# Antibody Fv edits against a DUF86 domain-containing protein

The target was a bacterial DUF86 domain-containing protein: MSTQDKDISIYFKHIKDSCNRIGRFIRGVSYSKLLGDELIQNAVIRQLEVIGEATRQIPQEVRAKYKQVNWDDIVGMRDKLVHDYIGVDLEVVWKASTTDVPILRKLILKILKEDFI

The starting Fv, with its heavy (HC) and light (LC) chains each numbered sequentially, was: VH: EVQLQESGPSLVKPSQTLSLTCSVTGDDVEWDFWSWIRKFPGNKLEYMGYIDEDGGTKYHPSLKSRISITRDTSKNQYYLQLNSVTTEDTATYYCASEADAVWGAGTTVTVSS VL: DIVLTQSPATLSVTPGDSVSLSCRASQSKKSKHHWYQQKSHESPRLLIKYTSNLMSGIPSRFSGSGSGTDFTLSINSVETEDFGMYFCQQYHNGIITFGGGTKLEIK

A model of the two together, with the target as the first chain:
Amino acid sequence: MSTQDKDISIYFKHIKDSCNRIGRFIRGVSYSKLLGDELIQNAVIRQLEVIGEATRQIPQEVRAKYKQVNWDDIVGMRDKLVHDYIGVDLEVVWKASTTDVPILRKLILKILKEDFI
Amino acid sequence: EVQLQESGPSLVKPSQTLSLTCSVTGDDVEWDFWSWIRKFPGNKLEYMGYIDEDGGTKYHPSLKSRISITRDTSKNQYYLQLNSVTTEDTATYYCASEADAVWGAGTTVTVSS
Amino acid sequence: DIVLTQSPATLSVTPGDSVSLSCRASQSKKSKHHWYQQKSHESPRLLIKYTSNLMSGIPSRFSGSGSGTDFTLSINSVETEDFGMYFCQQYHNGIITFGGGTKLEIK
Repeated sequence: MSTQDKDISIYFKHIKDSCNRIGRFIRGVSYSKLLGDELIQNAVIRQLEVIGEATRQIPQEVRAKYKQVNWDDIVGMRDKLVHDYIGVDLEVVWKASTTDVPILRKLILKILKEDFI
Repeated sequence: EVQLQESGPSLVKPSQTLSLTCSVTGDDVEWDFWSWIRKFPGNKLEYMGYIDEDGGTKYHPSLKSRISITRDTSKNQYYLQLNSVTTEDTATYYCASEADAVWGAGTTVTVSS
Repeated sequence: DIVLTQSPATLSVTPGDSVSLSCRASQSKKSKHHWYQQKSHESPRLLIKYTSNLMSGIPSRFSGSGSGTDFTLSINSVETEDFGMYFCQQYHNGIITFGGGTKLEIK
């Protein structure tokens, strides 16, 4: 194995890409449409899980440099989306996709522009 | 897959304004930041500037008085405008996504009487 | 402003030779240093980012090193497909600067 540093910017780019996909999936979508459309639900939930996994791949010492990002909430996204036997909490999915993801996207773009170009 | 395509005139007269379009497919102009770069005869590259996801811009200081980068999110395009051109602005112009490391094919613009 | 000076301007070699291309920054700043290749009639291609990280799909005969103001791109055993222009780049606080380029050509 090479002793070269790994390019961790790829995980920030993965988060960016998933945020963008969520934005596209819910473009023009109302809450009532989300509740009634399992295809959109599953597409958004999948991308929220991808965001959590990509975040987990970023070393803790790197994450510590960007305190403006709520890393623990992102890593724990899967647990927040799923209740016991009831299944997915679609109100949490809606809030994450319409509020939290746009905020995260802007923070990730700032990180990429400042430190990983 | 992200693709970028430059379009615009190949010939512009001195003192006029150079206007170029970059058409983006595979990503959304409003959700990323996008650059213009040019290559002079003699193979020198110059970074001209970018437009970010909020419509904010940053320009190379040497061009700041003449350059404008704008976008139209409904057309998924962003634009270069360079005022008061001279023959020294003759170059191949590229649009680029630095986040994705993707460049357009480039368009050659000659500034000549 | 940082000025990047590449040397030599032209490097004439025979396939199989090993070569080093130099990039010197006018100031030592905390910046990101990258290398691009541009072949005739093609757009520039990112070879190496962050001084030494080889991009996916780039042959292992390419390597990068350096620190401070001095950076080097090395090509072990040049192949005919490697001829073209090579540019170094630095990124600092949203400002991108390119070197003047080195032309690698067949002797």

All structures and binding outcomes here were computed, and none was tested by experiment.

Candidate 1 put phenylalanine in place of HC Trp31, a CDR-H1 residue that lay against target Asn20, Gly23, Arg24, Arg27 and Arg105. Predicted affinity was about the same, and the starting Fv remained the working design. The smaller ring lost Arg24 and a backbone hydrogen bond to Asn20, while HC Glu30 gained a salt bridge to target Arg27. Either aromatic side chain seemed able to cover this patch.

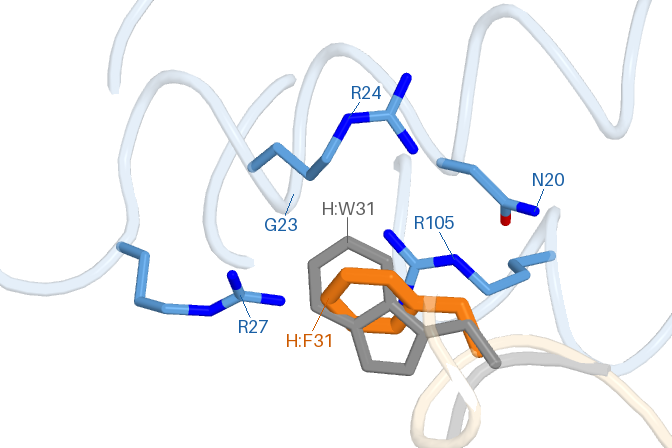
Phenylalanine in place of HC Trp31 near target Asn20, Gly23 and Arg105, with the old side chain gray, the new one orange and target residues blue. Only one of the repeated predictions is pictured each time, with dashes for its possible hydrogen bonds; the discussion ignores those that don't recur across predictions.

Candidate 2 had leucine in place of HC Asp52, which formed a salt bridge from CDR-H2 to target Lys113. It was predicted to bind far worse and was dropped. The model gave no reliable placement, so new contacts could not be read. Leucine cannot pair with a lysine's charge, which may account for the loss.

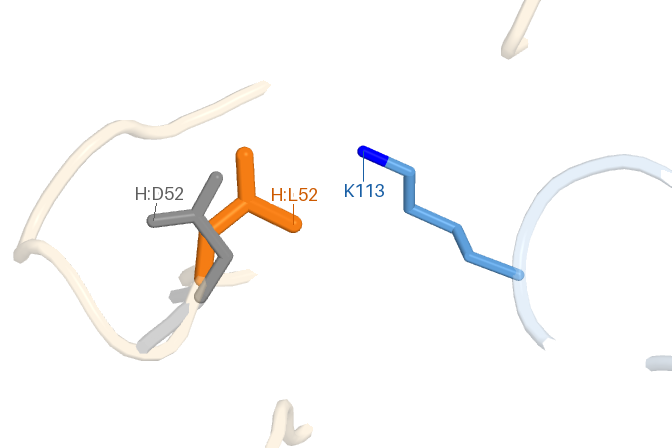
Leucine in place of HC Asp52, with target Lys113.

Candidate 3 put phenylalanine in place of HC Asp28, a CDR-H1 residue salt-bridged to target Arg24 and Arg27. It came out ahead in the prediction and became the working design. The ring rested on Arg27, and HC Asp27 left target Lys16 to pair with Arg24 and touch Asn20, although HC Trp31 lost its backbone hydrogen bond. Aromatic rings pack well on arginine, so the loop probably gained packing while a neighbouring acid took over the charge pairing.

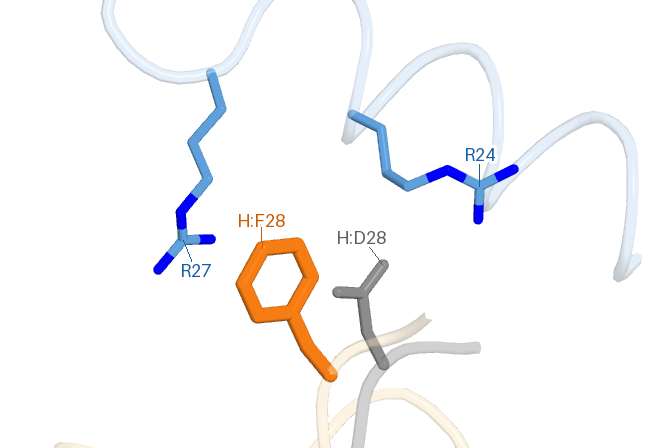
Phenylalanine in place of HC Asp28, with target Arg24 and Arg27.

Candidate 4 carried leucine in place of HC Glu98, a CDR-H3 residue with no consistent target contact in the working design. Predicted affinity was higher, and the edit was kept. Leucine only grazed target Ile117. Elsewhere, LC Lys49 gained a salt bridge to target Asp7 and LC Tyr50 reached target Ser9, while HC Phe33 left target Leu109. Removing a charge beside the nonpolar Ile117 may have mattered more than the small direct contact.

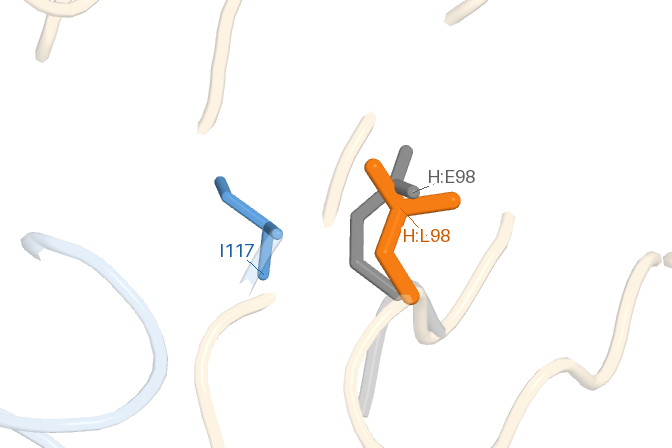
Leucine in place of HC Glu98, with target Ile117.

Candidate 5 combined phenylalanine in place of HC Trp31 with asparagine in place of HC Asp32. The tryptophan covered target Asn20, Gly23, Arg24 and Arg105, and the aspartate paired with target Lys16. The candidate was expected to be a stronger binder, and both edits were carried forward. HC Phe31 kept all but Arg24 and restored the backbone hydrogen bond to Asn20, while HC Asn32 only brushed target Lys16 and Leu109. HC Phe28 gained contact with target Arg24, HC Glu30 paired with target Arg27, and HC Phe33 returned to Leu109. The whole loop may have settled better. Neither edit could take the credit, since phenylalanine alone had been tried only in an earlier background.

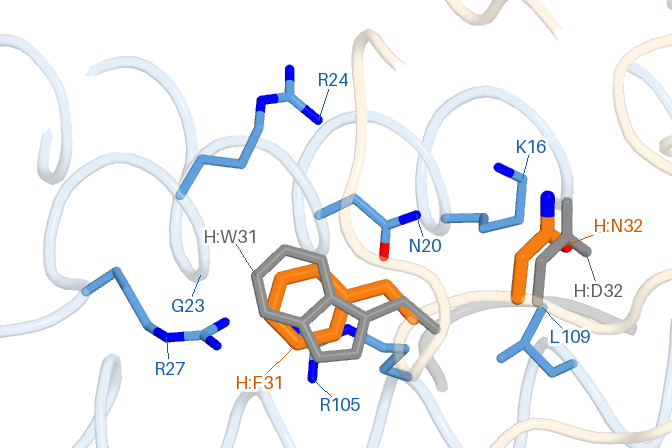
Phenylalanine in place of HC Trp31 and asparagine in place of HC Asp32, with target Lys16, Asn20, Gly23 and Arg105.

Candidate 6 had serine in place of HC Phe31 and asparagine in place of LC Tyr50. The phenylalanine lay on target Asn20, Gly23 and Arg105, while the CDR-L2 tyrosine touched target Ser9 and Phe116 and hydrogen-bonded to the latter's backbone. The pair fell far behind in the prediction and was discarded. Serine reached only Arg105, asparagine made no lasting contact, and HC Asp27 lost its packing on Asn20 and its salt bridge to target Arg24. Removing two rings probably cost too much packing, though their shares could not be separated.

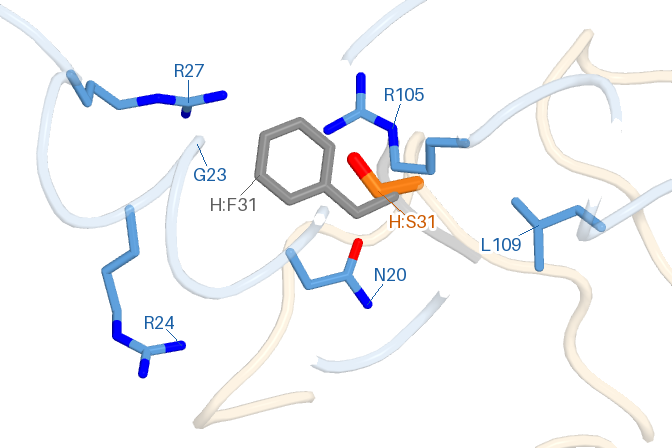
Serine in place of HC Phe31, with target Asn20, Gly23 and Arg105.

Candidate 7 put alanine in place of HC Asp52, the partner of target Lys113, and leucine in place of HC Ala99, which touched target Lys16 from CDR-H3. Predicted affinity was much lower, so neither was kept. Leucine reached target Leu112 and Ile117, but alanine scarcely met Lys113, and HC Glu53 also lost its salt bridge to that lysine. Losing both acidic partners of Lys113 was a plausible cause, consistent with candidate 2, although the bulkier leucine may have contributed.

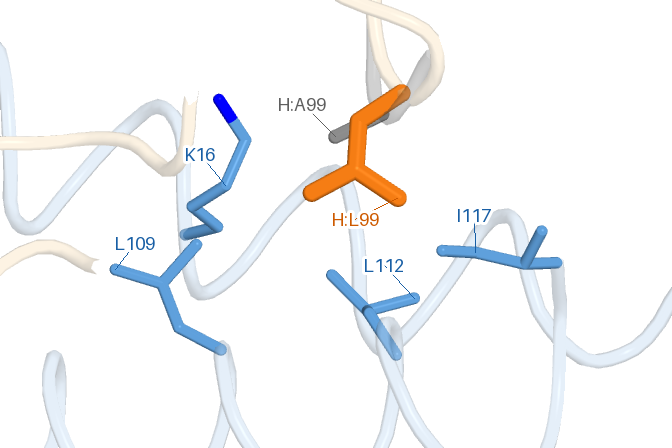
Leucine in place of HC Ala99, with target Lys16, Leu112 and Ile117.

Candidate 8 carried tyrosine in place of HC Phe28, which rested on target Arg24 and Arg27, and serine in place of LC Asn53, which grazed target Lys6 from CDR-L2. The prediction was essentially level, and the working design stood. Tyrosine held both arginines, and serine touched target Asp7. The preserved ring contacts suggested that the added hydroxyl changed little.

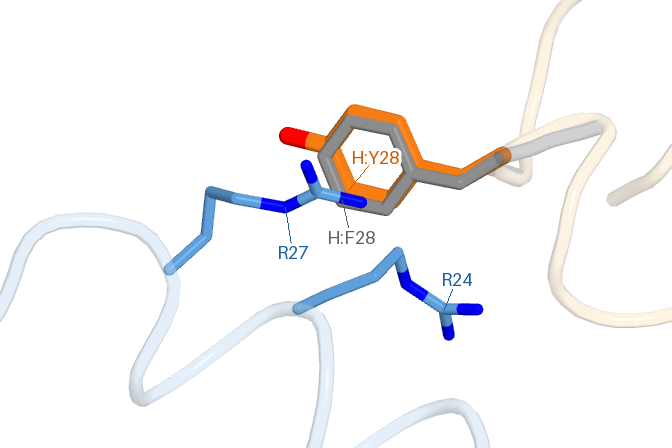
Tyrosine in place of HC Phe28, with target Arg24 and Arg27.

Candidate 9 had valine in place of HC Phe33, whose ring reached from CDR-H1 across target Leu109, Leu112, Lys113 and Ile117. The edit was expected to hurt and was left out. Valine retained only Lys113, and HC Ala99 lost touch with target Lys16. The short side chain was probably unable to span this largely hydrophobic surface.

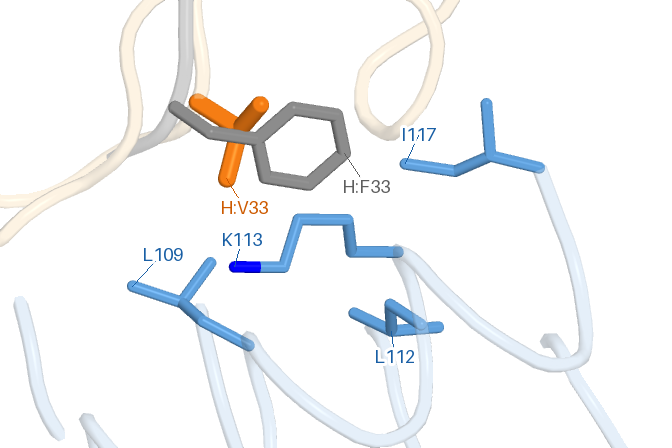
Valine in place of HC Phe33, with target Leu109, Leu112, Lys113 and Ile117.

Candidate 10 put arginine in place of LC Tyr50, which contacted target Ser9 and Phe116. It was predicted to bind about as well and was not adopted. Arginine stayed against Phe116 and formed a salt bridge to target Asp7, while LC His34 gained contact with target Ile117. These gains may have offset the loss of Ser9 and of the hydrogen bond to the Phe116 backbone.

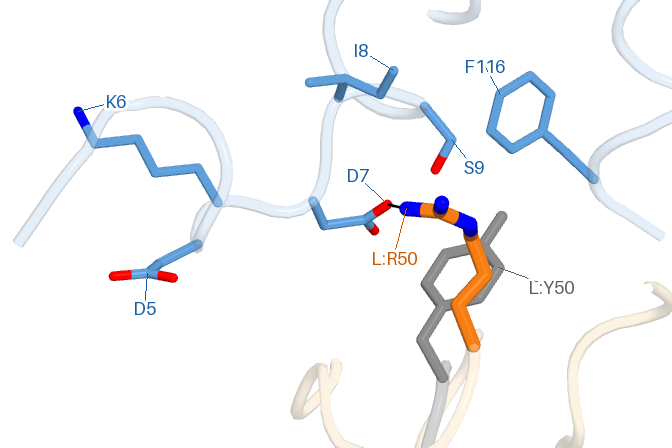
Arginine in place of LC Tyr50, with target Asp7, Ser9 and Phe116.

Candidate 11 placed aspartate where HC Phe31 had covered target Asn20, Gly23 and Arg105. It was expected to be a much weaker binder and was set aside. Aspartate kept Asn20 and made salt bridges to target Arg24 and Arg105, but it lost Gly23, and HC Asp27 lost its hold on Asn20 and Arg24. The new acid may have competed with HC Asp27, and its charge pairs apparently could not replace the ring.

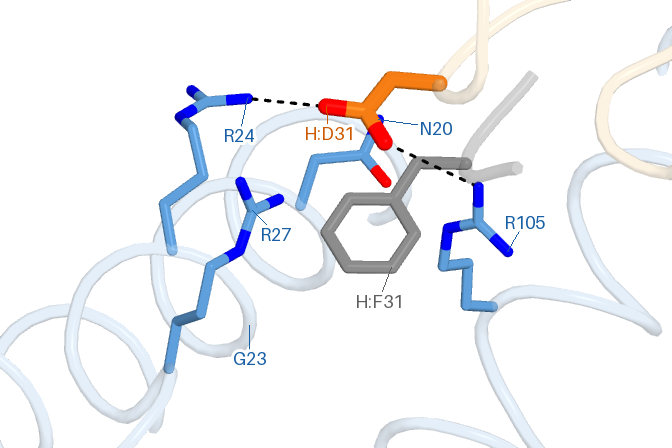
Aspartate in place of HC Phe31, with target Asn20, Arg24 and Arg105.

Candidate 12 had leucine in place of HC Phe31, on the same patch of target Asn20, Gly23 and Arg105. Predicted affinity was far lower, and phenylalanine stayed. Leucine preserved the backbone hydrogen bond and lost only Gly23, a small change for so large an effect. A flat ring may be needed to lie close against the helix at this glycine, which tryptophan and phenylalanine reached but serine, aspartate and leucine did not.

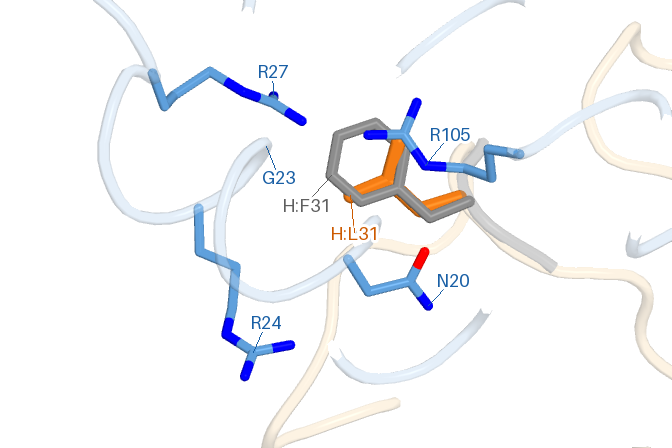
Leucine in place of HC Phe31, with target Asn20, Gly23 and Arg105.

Candidate 13 carried serine in place of HC Ala99, which sat against target Lys16. The edit was expected neither to help nor to hurt, and was not retained. Serine hydrogen-bonded to the lysine, apparently an even exchange for alanine's packing.

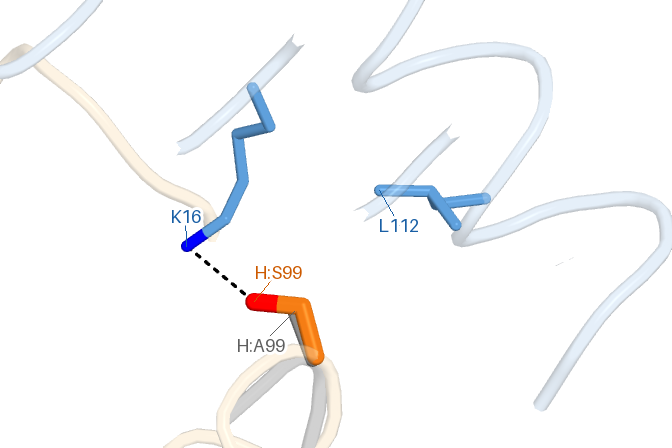
Serine in place of HC Ala99, with target Lys16 and Leu112.

Candidate 14 combined aspartate in place of HC Glu53 with isoleucine in place of LC Tyr91. The CDR-H2 glutamate touched target Leu109 and paired with Lys113, while the CDR-L3 tyrosine lay on target Glu114 and Ile117 and hydrogen-bonded to the Glu114 backbone. Predicted affinity hardly moved, leaving the working design unchanged. Aspartate kept Leu109 but switched to target Lys106, and isoleucine kept only Ile117. The Glu114 contacts thus seemed dispensable here, unless one edit masked the other.

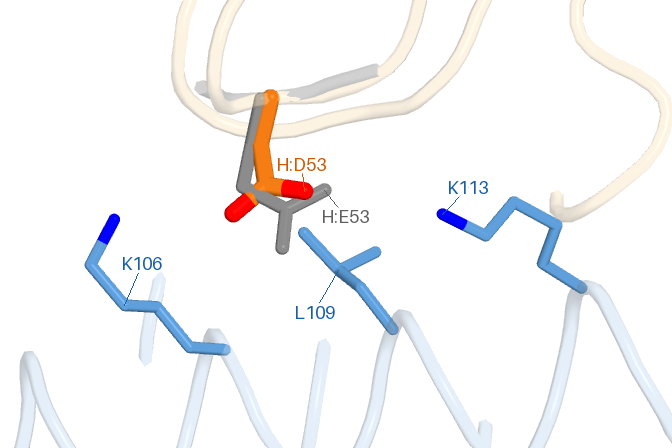
Aspartate in place of HC Glu53, with target Lys106, Leu109 and Lys113.

Candidate 15 put tryptophan in place of LC Tyr50, the neighbour of target Ser9 and Phe116. It came out about even in the prediction and was not taken forward. Tryptophan packed against Phe116 alone, without the hydrogen bond. As with arginine, a large side chain that reached Phe116 appeared sufficient.

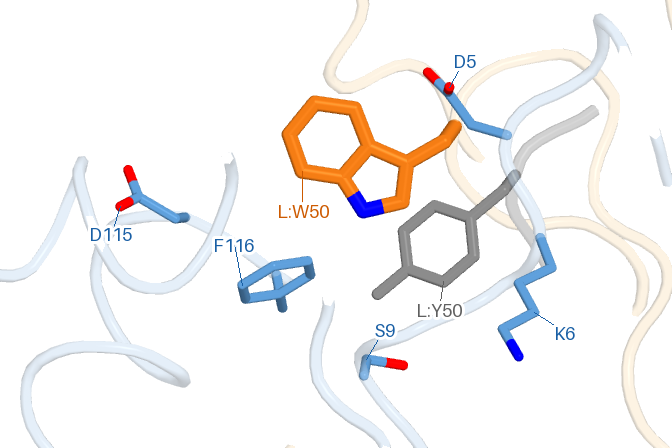
Tryptophan in place of LC Tyr50, with target Ser9 and Phe116.

Candidate 16 had glutamine in place of HC Tyr50, a CDR-H2 residue lying against target Lys113. Predicted binding was similar, and tyrosine stayed. Glutamine touched the same lysine, suggesting that this contact did not require a ring.

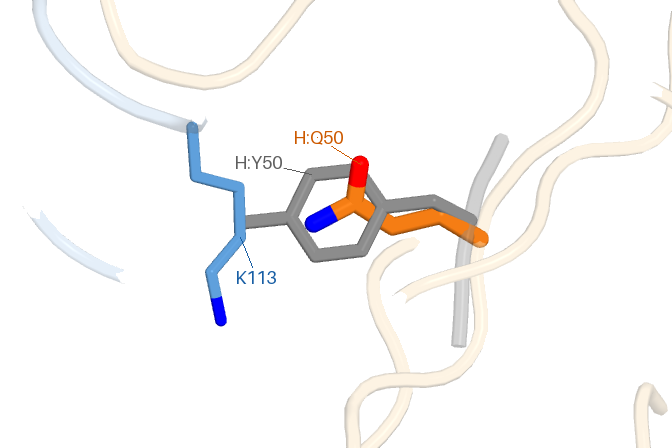
Glutamine in place of HC Tyr50, with target Lys113.

The best design overall was candidate 5, with phenylalanine in place of both HC Asp28 and HC Trp31, asparagine in place of HC Asp32 and leucine in place of HC Glu98. It had a confidently modelled interface and was predicted to bind far better than the starting Fv.

Its sequence was: VH: EVQLQESGPSLVKPSQTLSLTCSVTGDFVEFNFWSWIRKFPGNKLEYMGYIDEDGGTKYHPSLKSRISITRDTSKNQYYLQLNSVTTEDTATYYCASLADAVWGAGTTVTVSS VL: DIVLTQSPATLSVTPGDSVSLSCRASQSKKSKHHWYQQKSHESPRLLIKYTSNLMSGIPSRFSGSGSGTDFTLSINSVETEDFGMYFCQQYHNGIITFGGGTKLEIK

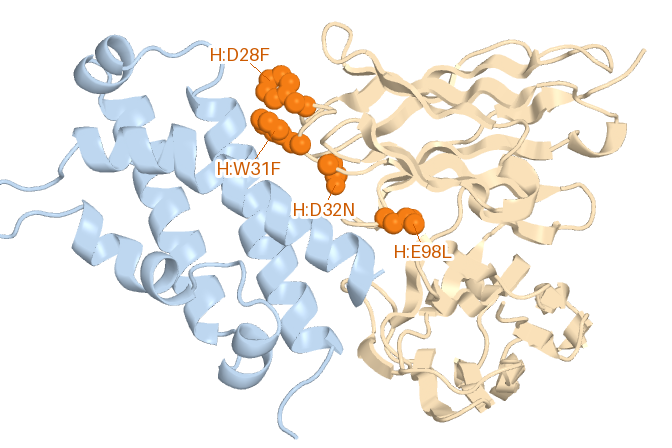
The final complex, with the target pale blue, the binder pale orange and the side chains that differ from the start as orange spheres.

Against this target, the predictions favored aromatic rings in CDR-H1 supported by well-placed acids. Phenylalanine or tyrosine suited HC position 28, over target Arg24 and Arg27. HC position 31 called for a ring over target Asn20, Gly23 and Arg105, and HC Phe33 covered target Leu109, Leu112 and Ile117. Near Ile117, leucine was preferred to glutamate at HC position 98. Among the acids, the evidence was strongest for keeping HC Asp52 opposite target Lys113. LC position 50 accepted several large side chains that reached target Phe116, while HC positions 50 and 99 tolerated glutamine and serine, respectively. The predictions argued against removing the charge at HC position 52, shrinking HC Phe33, or giving up the ring at HC position 31, even in exchange for new salt bridges.